A tyrosine stands out from the helical face that this binder covers on its target, the flagellar protein FliS from Veillonellaceae. Around it lie nonpolar side chains, a glycine and patches of charge. The binder is a 69-residue miniprotein.

Target sequence: MTGQLQRNRSVSKDTERRKAMNTMYDAVMKMEQLLGVYERLIDDLAGYMKENGIDYTNDDSVHPAIMLYSEAGRIYSRLLRTRKMEDLLRMEGEYNLMNGMVNEMKAGAWANLSGEDVSRKVM

Starting binder sequence: MKEEIEEEADRLYEEFFENIDDIEIAAYLFDRYMQVALKSGSTEYLEKFMRLMKIFRRLLVKKIKKEIQ

The two are predicted to dock like this:
């Protein structure tokens, strides 16, 4: 009766509190993971640009690597302010797409694309 | 022009560390630094951006983990 009801409420509150803490820890761990992979991607792009002598100051015609680097930086900045697992998982999808685009670009698959075509792919 | 852009980057870099304890301000300054570093065309400022990114990540994640506890 009263004891049964009281015990059920206590278990429910403890379960909800523990679930909320686990969710928050999972989100922080996911955010830390994503920050790491974007750092490596940005480092990789910077290295690629340096190895290939890619001009970084050109404001009229932007090499795809520079566009990818800039977009990755913007996502990284947004990631710093993201706390919900749902949003982080969406941003993980963005990383997978970005990483695929970097690989395609490095393999020469974008050699025949116009700057407008590249912009559409990256944005 | 180029000199003015580099001066702004240097100022933003210093302001970032002055405001490291305020996550919202630090994130804003980080984003501003990235934009200015990209416009500078200077490998030096891009390398500073990458270094700043790694430092900020570690400090930010550490701070968030503390706040959860």

All structures and changes in binding here are computed predictions, and none has been confirmed by measurement. Each variant is made from and compared with the reference, the leading design at that point. Mutations are always in the binder.

## Variant 1

Would a variant with M34→Q, F49→M and K65→N be preferred over the starting design for engaging the target?

Prediction: No, the starting design binds far better and remains the reference. In it, M34 lies against the target's G73 and R74, F49 touches target Y69, and K65 forms a salt bridge with target E32. The variant has no reliably modelled position on the target, so the loss cannot be traced to one mutation.

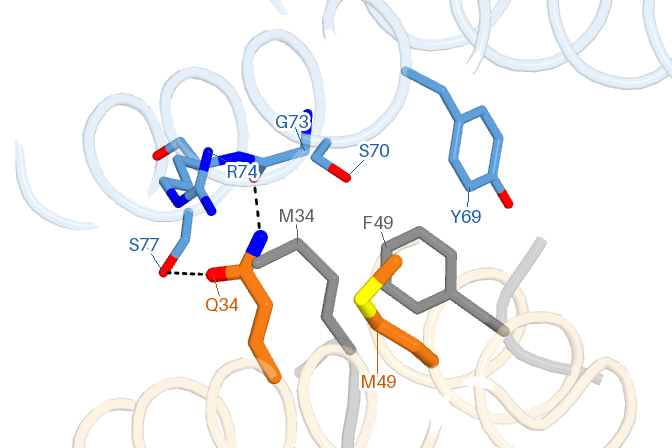
M34→Q and F49→M near target Y69, G73 and R74, with old side chains in gray, new ones in orange and target residues in blue. Each close-up shows one of several predicted models, with close polar atoms joined by dashes; the discussion ignores those that don't recur across predictions.

## Variant 2

How would binding shift if the binder took on A27→Q and M50→W?

Prediction: It would likely weaken. A27 only grazes the target's R81, while M50 rests against target I42 and A46. A rigid tryptophan may not fit where a flexible methionine does, but the variant's placement is too uncertain to tell.

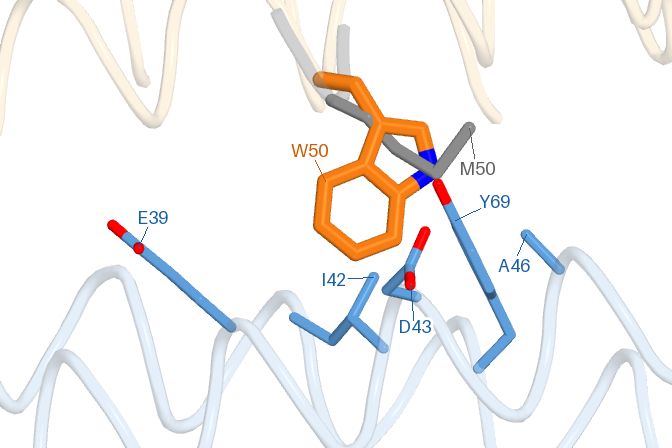
M50→W beside target E39, I42, D43 and A46.

## Variant 3

In what direction, if any, would F30→K, R57→K and Q69→G move binding?

Prediction: Sharply downward. F30 spans the target's Y76, S77 and L80, and R57 touches target L35 and pairs with target E39. The binder's Q69 makes no lasting contact. No dependable complex emerges, though putting a charge in F30's largely nonpolar surroundings is a plausible cost.

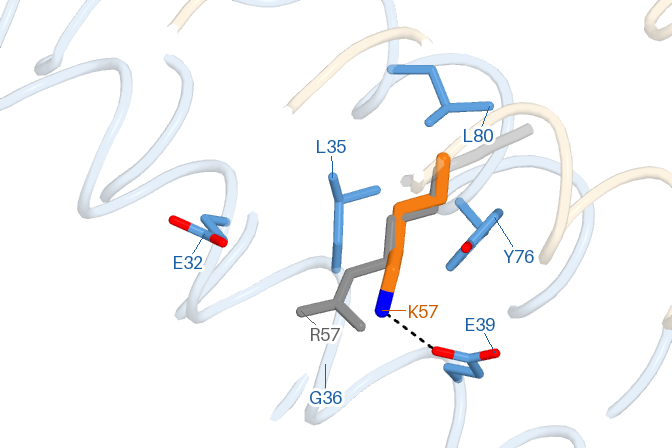
R57→K near target E32, L35 and E39.

## Variant 4

Would M34→L hurt how this binder sticks to the target?

Prediction: No, it should help, and this variant becomes the reference. Leucine keeps the contact with target G73 and gives up the one with R74, while the binder's L46 gains a backbone hydrogen bond to target Y69. Glycine leaves a shallow hollow on a helix, and the compact leucine may sit in it more snugly.

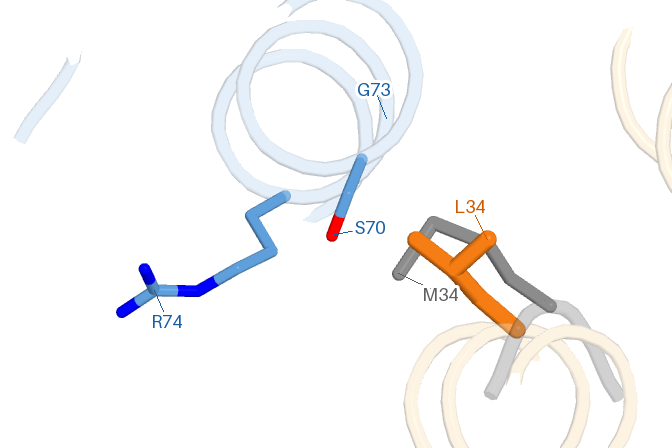
M34→L with target S70, G73 and R74.

## Variant 5

Following L34→Y, how does the binder compare with the reference?

Prediction: It binds much worse. Leucine lies directly over target G73, whereas the tyrosine variant finds no convincing placement. The helices probably approach too closely here to admit a large ring.

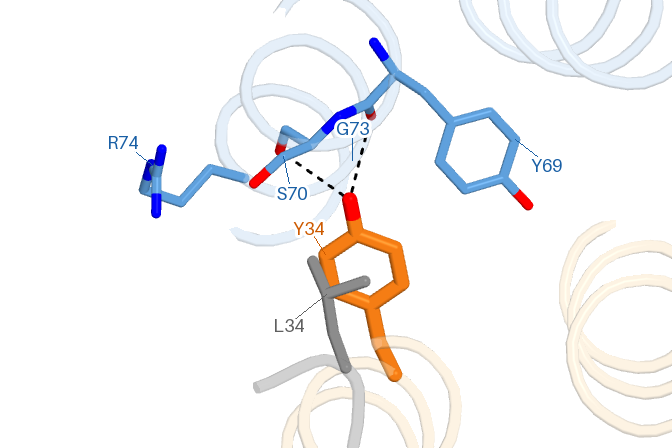
L34→Y with target Y69, S70, G73 and R74.

## Variant 6

What is the verdict on A27→I with M53→A?

Prediction: Strongly beneficial, and both mutations carry forward. I27 adds the target's L80 to the R81 contact that alanine made. A53 lets go of target E39 and I42 but keeps its contact and backbone hydrogen bond with target Y76. Nearby, the binder's E24 gains a salt bridge to target R81 and M50 reaches target E39, while a few other contacts lapse. More bulk on the binder's second helix and less on its third may seat the pair better, though neither mutation is tested alone.

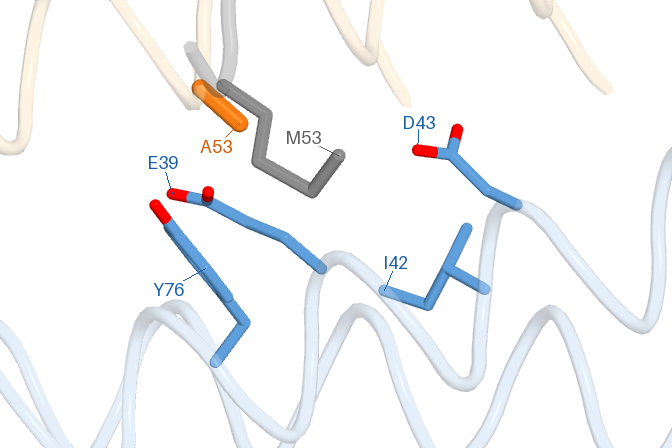
M53→A with target E39, I42 and Y76.

## Variant 7

Would the K65→L variant be preferred over the reference?

Prediction: No; neither binds better, so K65 stays. Leucine trades the salt bridge with target E32 for nonpolar contact with target Y25 and V28. The two kinds of interaction appear to be worth about the same here.

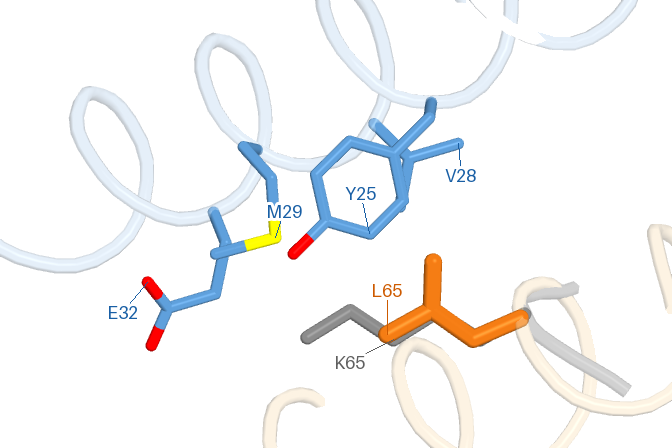
K65→L with target Y25, V28 and E32.

## Variant 8

How would binding shift with L34→I and M50→K?

Prediction: It would likely weaken a great deal. L34 lies against target Y69 and G73, but isoleucine, which branches next to the backbone, only brushes target Y76 and S77. K50 leaves target E39 and I42 to form a salt bridge with D43. The whole binder shifts, bringing its E47 close to the like-charged target D43 and breaking the bridge between its E24 and target R81. The new ion pair apparently cannot pay for the disturbed fit.

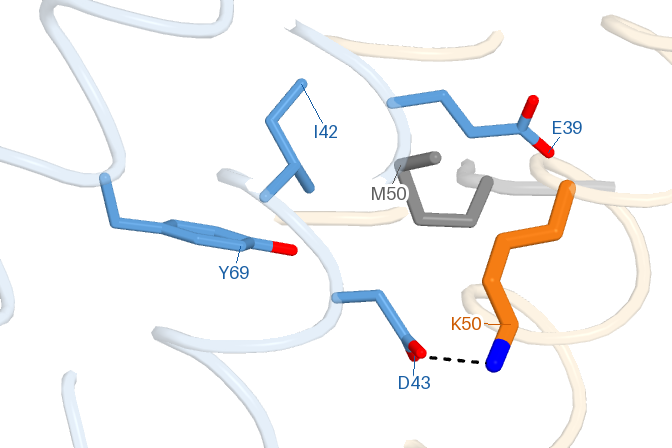
M50→K with target E39, I42 and D43.

## Variant 9

Which way, if any, would D31→N, F49→M and F56→K move binding?

Prediction: Steeply downward. In the reference, D31 hydrogen-bonds to target S77, F49 meets target Y69, and F56 covers target L80. The variant cannot be placed with confidence. Losing two aromatic rings, one to a charged side chain, may strip too much nonpolar surface from the binder.

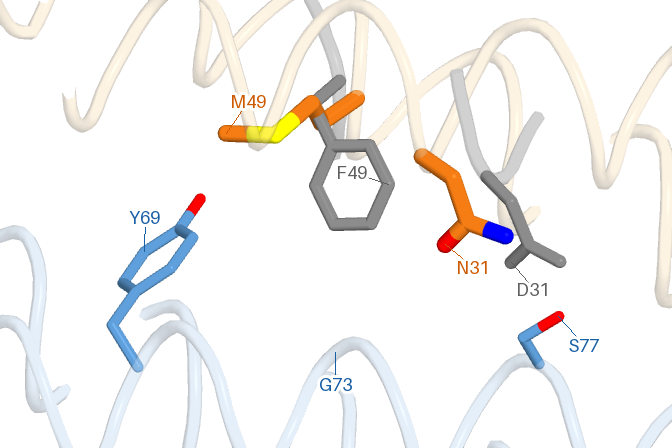
F49→M and D31→N, laid onto the earlier design's pose, near target Y69, G73 and S77.

## Variant 10

Would I64→A hurt the binder's hold on the target?

Prediction: Yes, it is expected to hurt. Both side chains touch target V28, so the contact partners alone do not explain the drop. Alanine may simply cover less of the valine.

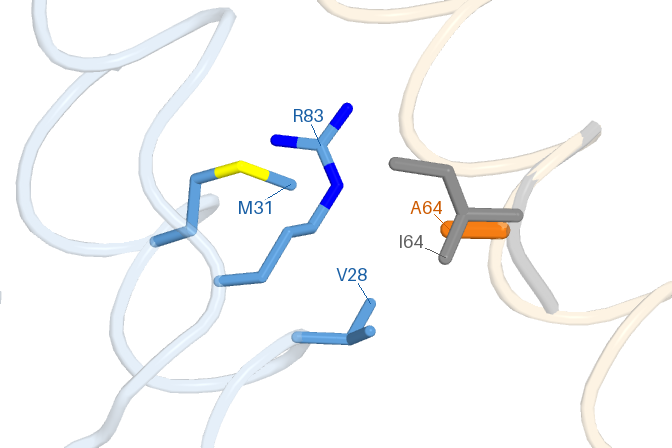
I64→A with target V28, M31 and R83.

## Variant 11

After S42→E, L46→F and I55→K, how does the binder compare with the reference?

Prediction: It binds far worse. Positions 42 and 55 stay clear of the target before and after, and F46 touches target Y69 as leucine did. However, the binder's F49 loses that tyrosine, E24 loses its bridge to target R81, and R57 lies less closely against target E39. The larger ring at 46 may crowd its neighbor off Y69.

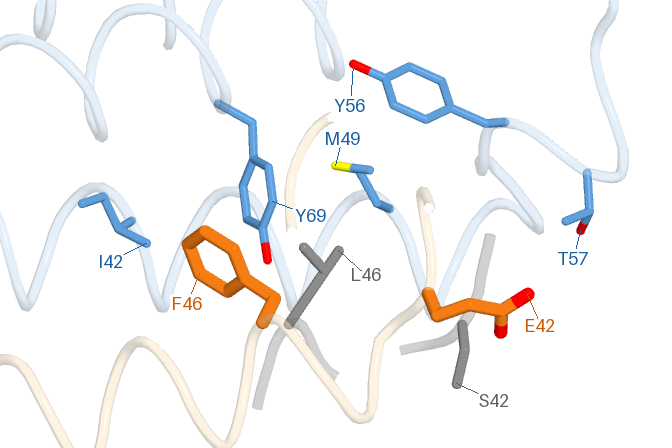
L46→F and S42→E near target M49, Y56 and Y69.

## Variant 12

And the verdict on L38→V, T43→Q and L46→F?

Prediction: Strongly detrimental. V38 adds target Y69 to leucine's contact with S70. Q43 reaches the target where threonine did not, touching K50 and hydrogen-bonding to the backbone of A46. F46 adds target M49 and a backbone hydrogen bond to Y69. Yet the binder again loses F49's contact with Y69 and E24's bridge to R81. That repetition casts suspicion on F46 without isolating it.

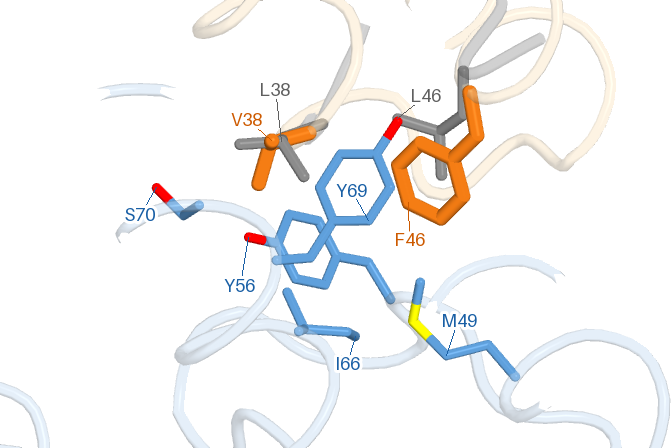
L38→V and L46→F with target M49, Y69 and S70.

## Variant 13

Would a variant with F30→L, L60→V and I68→N be preferred over the reference?

Prediction: No, the reference binds far better. L30 loses target Y76 and S77 and scarcely reaches L80, and V60 also draws back from L80. N68 only skims the target's M21 and M24, where isoleucine lay against both and Y25. The binder's E24 bridge goes too. Smaller or more polar side chains seem to leave these nonpolar patches poorly covered.

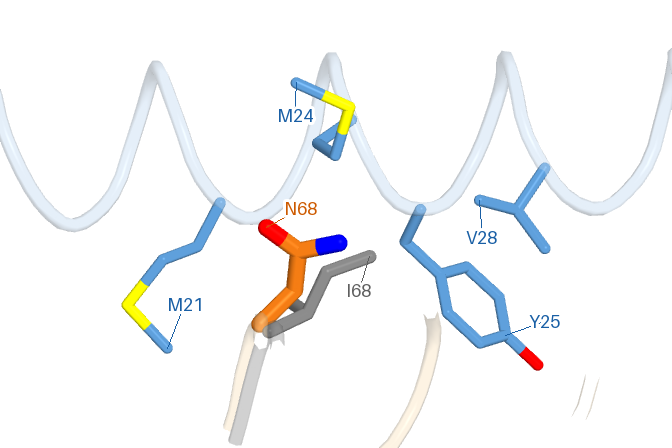
I68→N with target M21, M24, Y25 and V28.

## Variant 14

How would binding shift if the binder took on K54→H and R57→N?

Prediction: It would likely weaken severely. K54 and R57 form salt bridges with the target's D43 and E39, respectively. Their replacements are shorter and largely uncharged, and no trustworthy complex is modelled. This acidic stretch probably needs a long, positive partner.

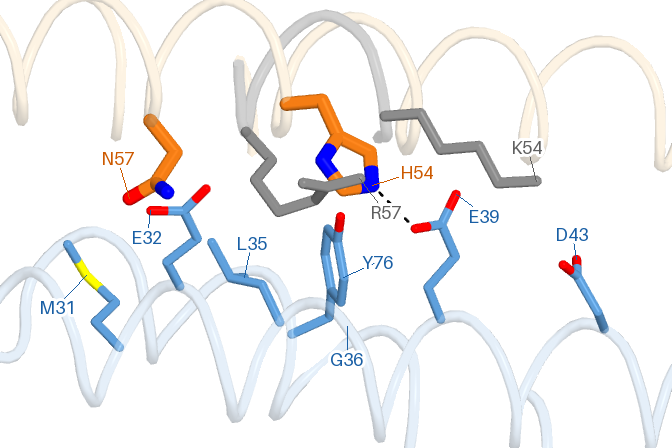
R57→N and K54→H near target L35, E39 and D43.

## Variant 15

In what direction, if any, would E24→Q and A53→M move binding?

Prediction: Downward. Neutral Q24 loses the salt bridge to target R81 and finds no other partner. M53 regains target E39 and I42, while the binder's M50 loses E39. The missing charge, the restored bulk or both could be responsible.

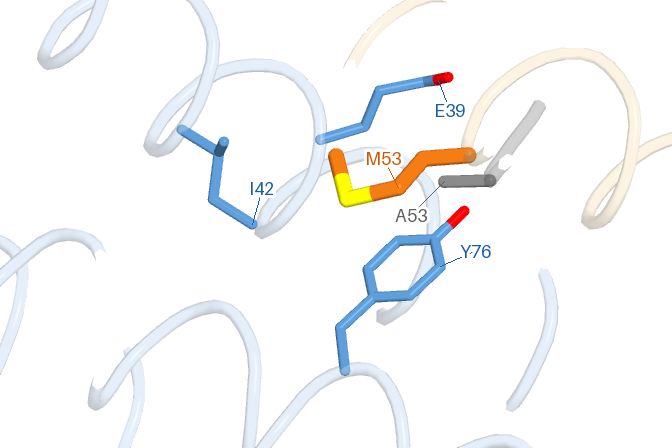
A53→M with target E39, I42 and Y76.

## Variant 16

Would Y28→D, T43→Q and I64→A hurt how the binder sticks?

Prediction: No, they should help greatly, and all three enter the reference. Position 28 has no stable target contact in either form, and A64 still touches target V28. Q43, unlike threonine, hydrogen-bonds to the backbone of target A46 and lies against K50. The binder's Q35 gains a hydrogen bond to target S70 and its K39 meets target Y56, although K54 loses its bridge to target D43.

Glutamine's reach is a tempting explanation, but it made the same contacts in the predicted loss of variant 12, and I64→A alone was unfavorable. The credit belongs to the combination.

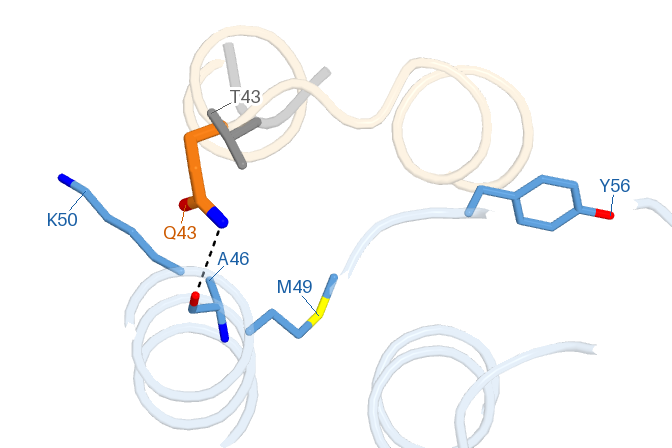
T43→Q with target A46, M49, K50 and Y56.

## Variant 17

Following M1→S, F30→L and L38→I, how does the binder compare with the reference?

Prediction: It binds much worse. Position 1 stays off the target. L30 retains only a glancing contact with target L80, and I38 keeps target S70 but loses Y69. The binder's Q35, K39 and F49 also lose their partners. New salt bridges, from E47 to target K50 and from K54 to target D43, apparently do not compensate.

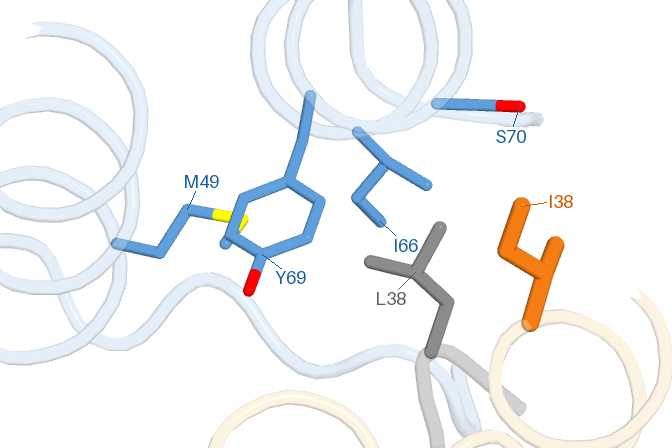
L38→I with target I66, Y69 and S70.

## Variant 18

What is the verdict on L34→N, K39→I and A53→I?

Prediction: Strongly detrimental. Polar N34 hardly reaches the target's Y69 and G73, where leucine was well seated, and I39 nearly loses target Y56. I53 adds target E39 and I42 but lacks alanine's backbone hydrogen bond to Y76. The hydrogen bonds from the binder's Q35 and Q43 vanish as well. Bulk at 53 may hold the helices apart, though any of the three mutations could contribute.

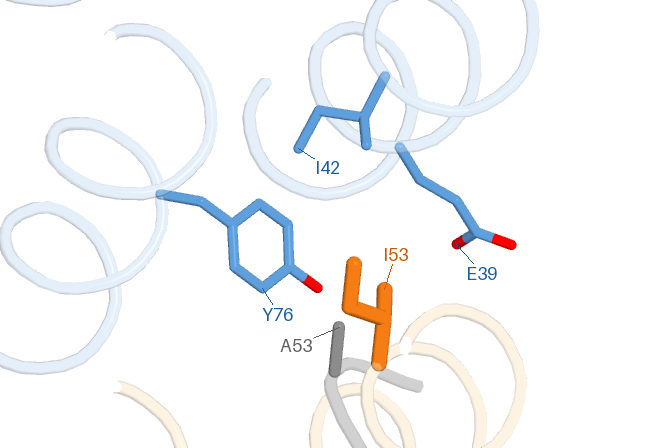
A53→I with target E39, I42 and Y76.

## Variant 19

Would a variant with just F30→L and L38→I be preferred over the reference?

Prediction: No, the reference binds far better. As in variant 17, L30 withdraws from target Y76, S77 and most of L80, I38 loses target Y69, and the binder's Q35, K39 and F49 disengage. This pair is enough for the predicted loss without M1→S, although its two members are not separated.

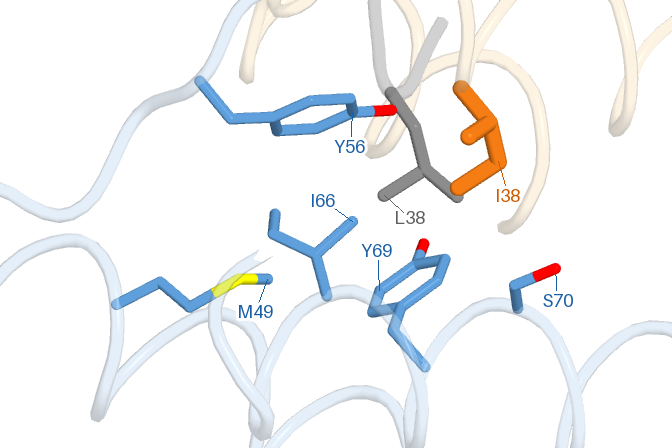
L38→I with target Y56, Y69 and S70.

## What this target wants

The best design is variant 16, which carries A27→I, Y28→D, M34→L, T43→Q, M53→A and I64→A. It is predicted to bind far better than the start, with a confidently modelled interface.

Final binder sequence: MKEEIEEEADRLYEEFFENIDDIEIAIDLFDRYLQVALKSGSQEYLEKFMRLAKIFRRLLVKKAKKEIQ

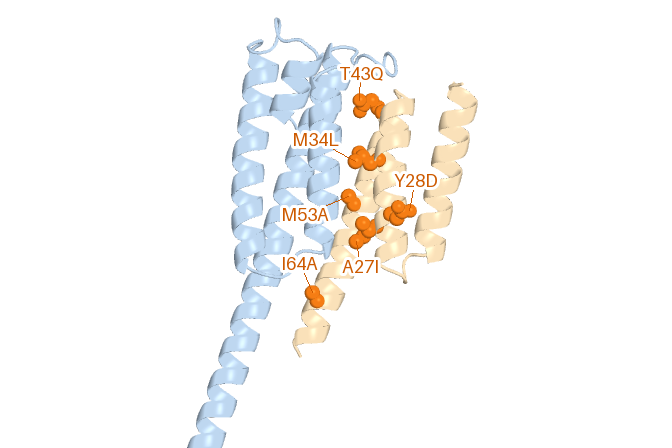
The final complex, with the target in pale blue, the binder in pale orange and side chains that differ from the start as orange spheres.

The predictions favor a closely fitted nonpolar core on the binder's second and third helices. The clearest preference is for leucine at 34, over target G73, where it beats both methionine and tyrosine in single changes. Grouped changes suggest keeping aromatic F30 across target Y76, S77 and L80, with I27, F56 and L60 also covering L80. They likewise favor L38, L46 and F49 around target Y69, a small residue at 53 against target Y76, and nonpolar I68 beside target M21, M24 and Y25.

Around that core, the favored design pairs acidic E24 with target R81 and basic R57 with target E39, and makes hydrogen bonds through D31, Q35 and Q43. Position 65 accepts lysine or leucine, while alanine at 64 is supported only in combination.

The predictions discourage a large ring at 34 and, less certainly, at 46 or 50. They also weigh against shrinking F30, putting isoleucine or valine in place of the core leucines, and placing charges on nonpolar patches. Several variants gain a salt bridge or extra contacts and are still predicted to bind worse, so a new contact seems worthwhile only if the surrounding fit survives.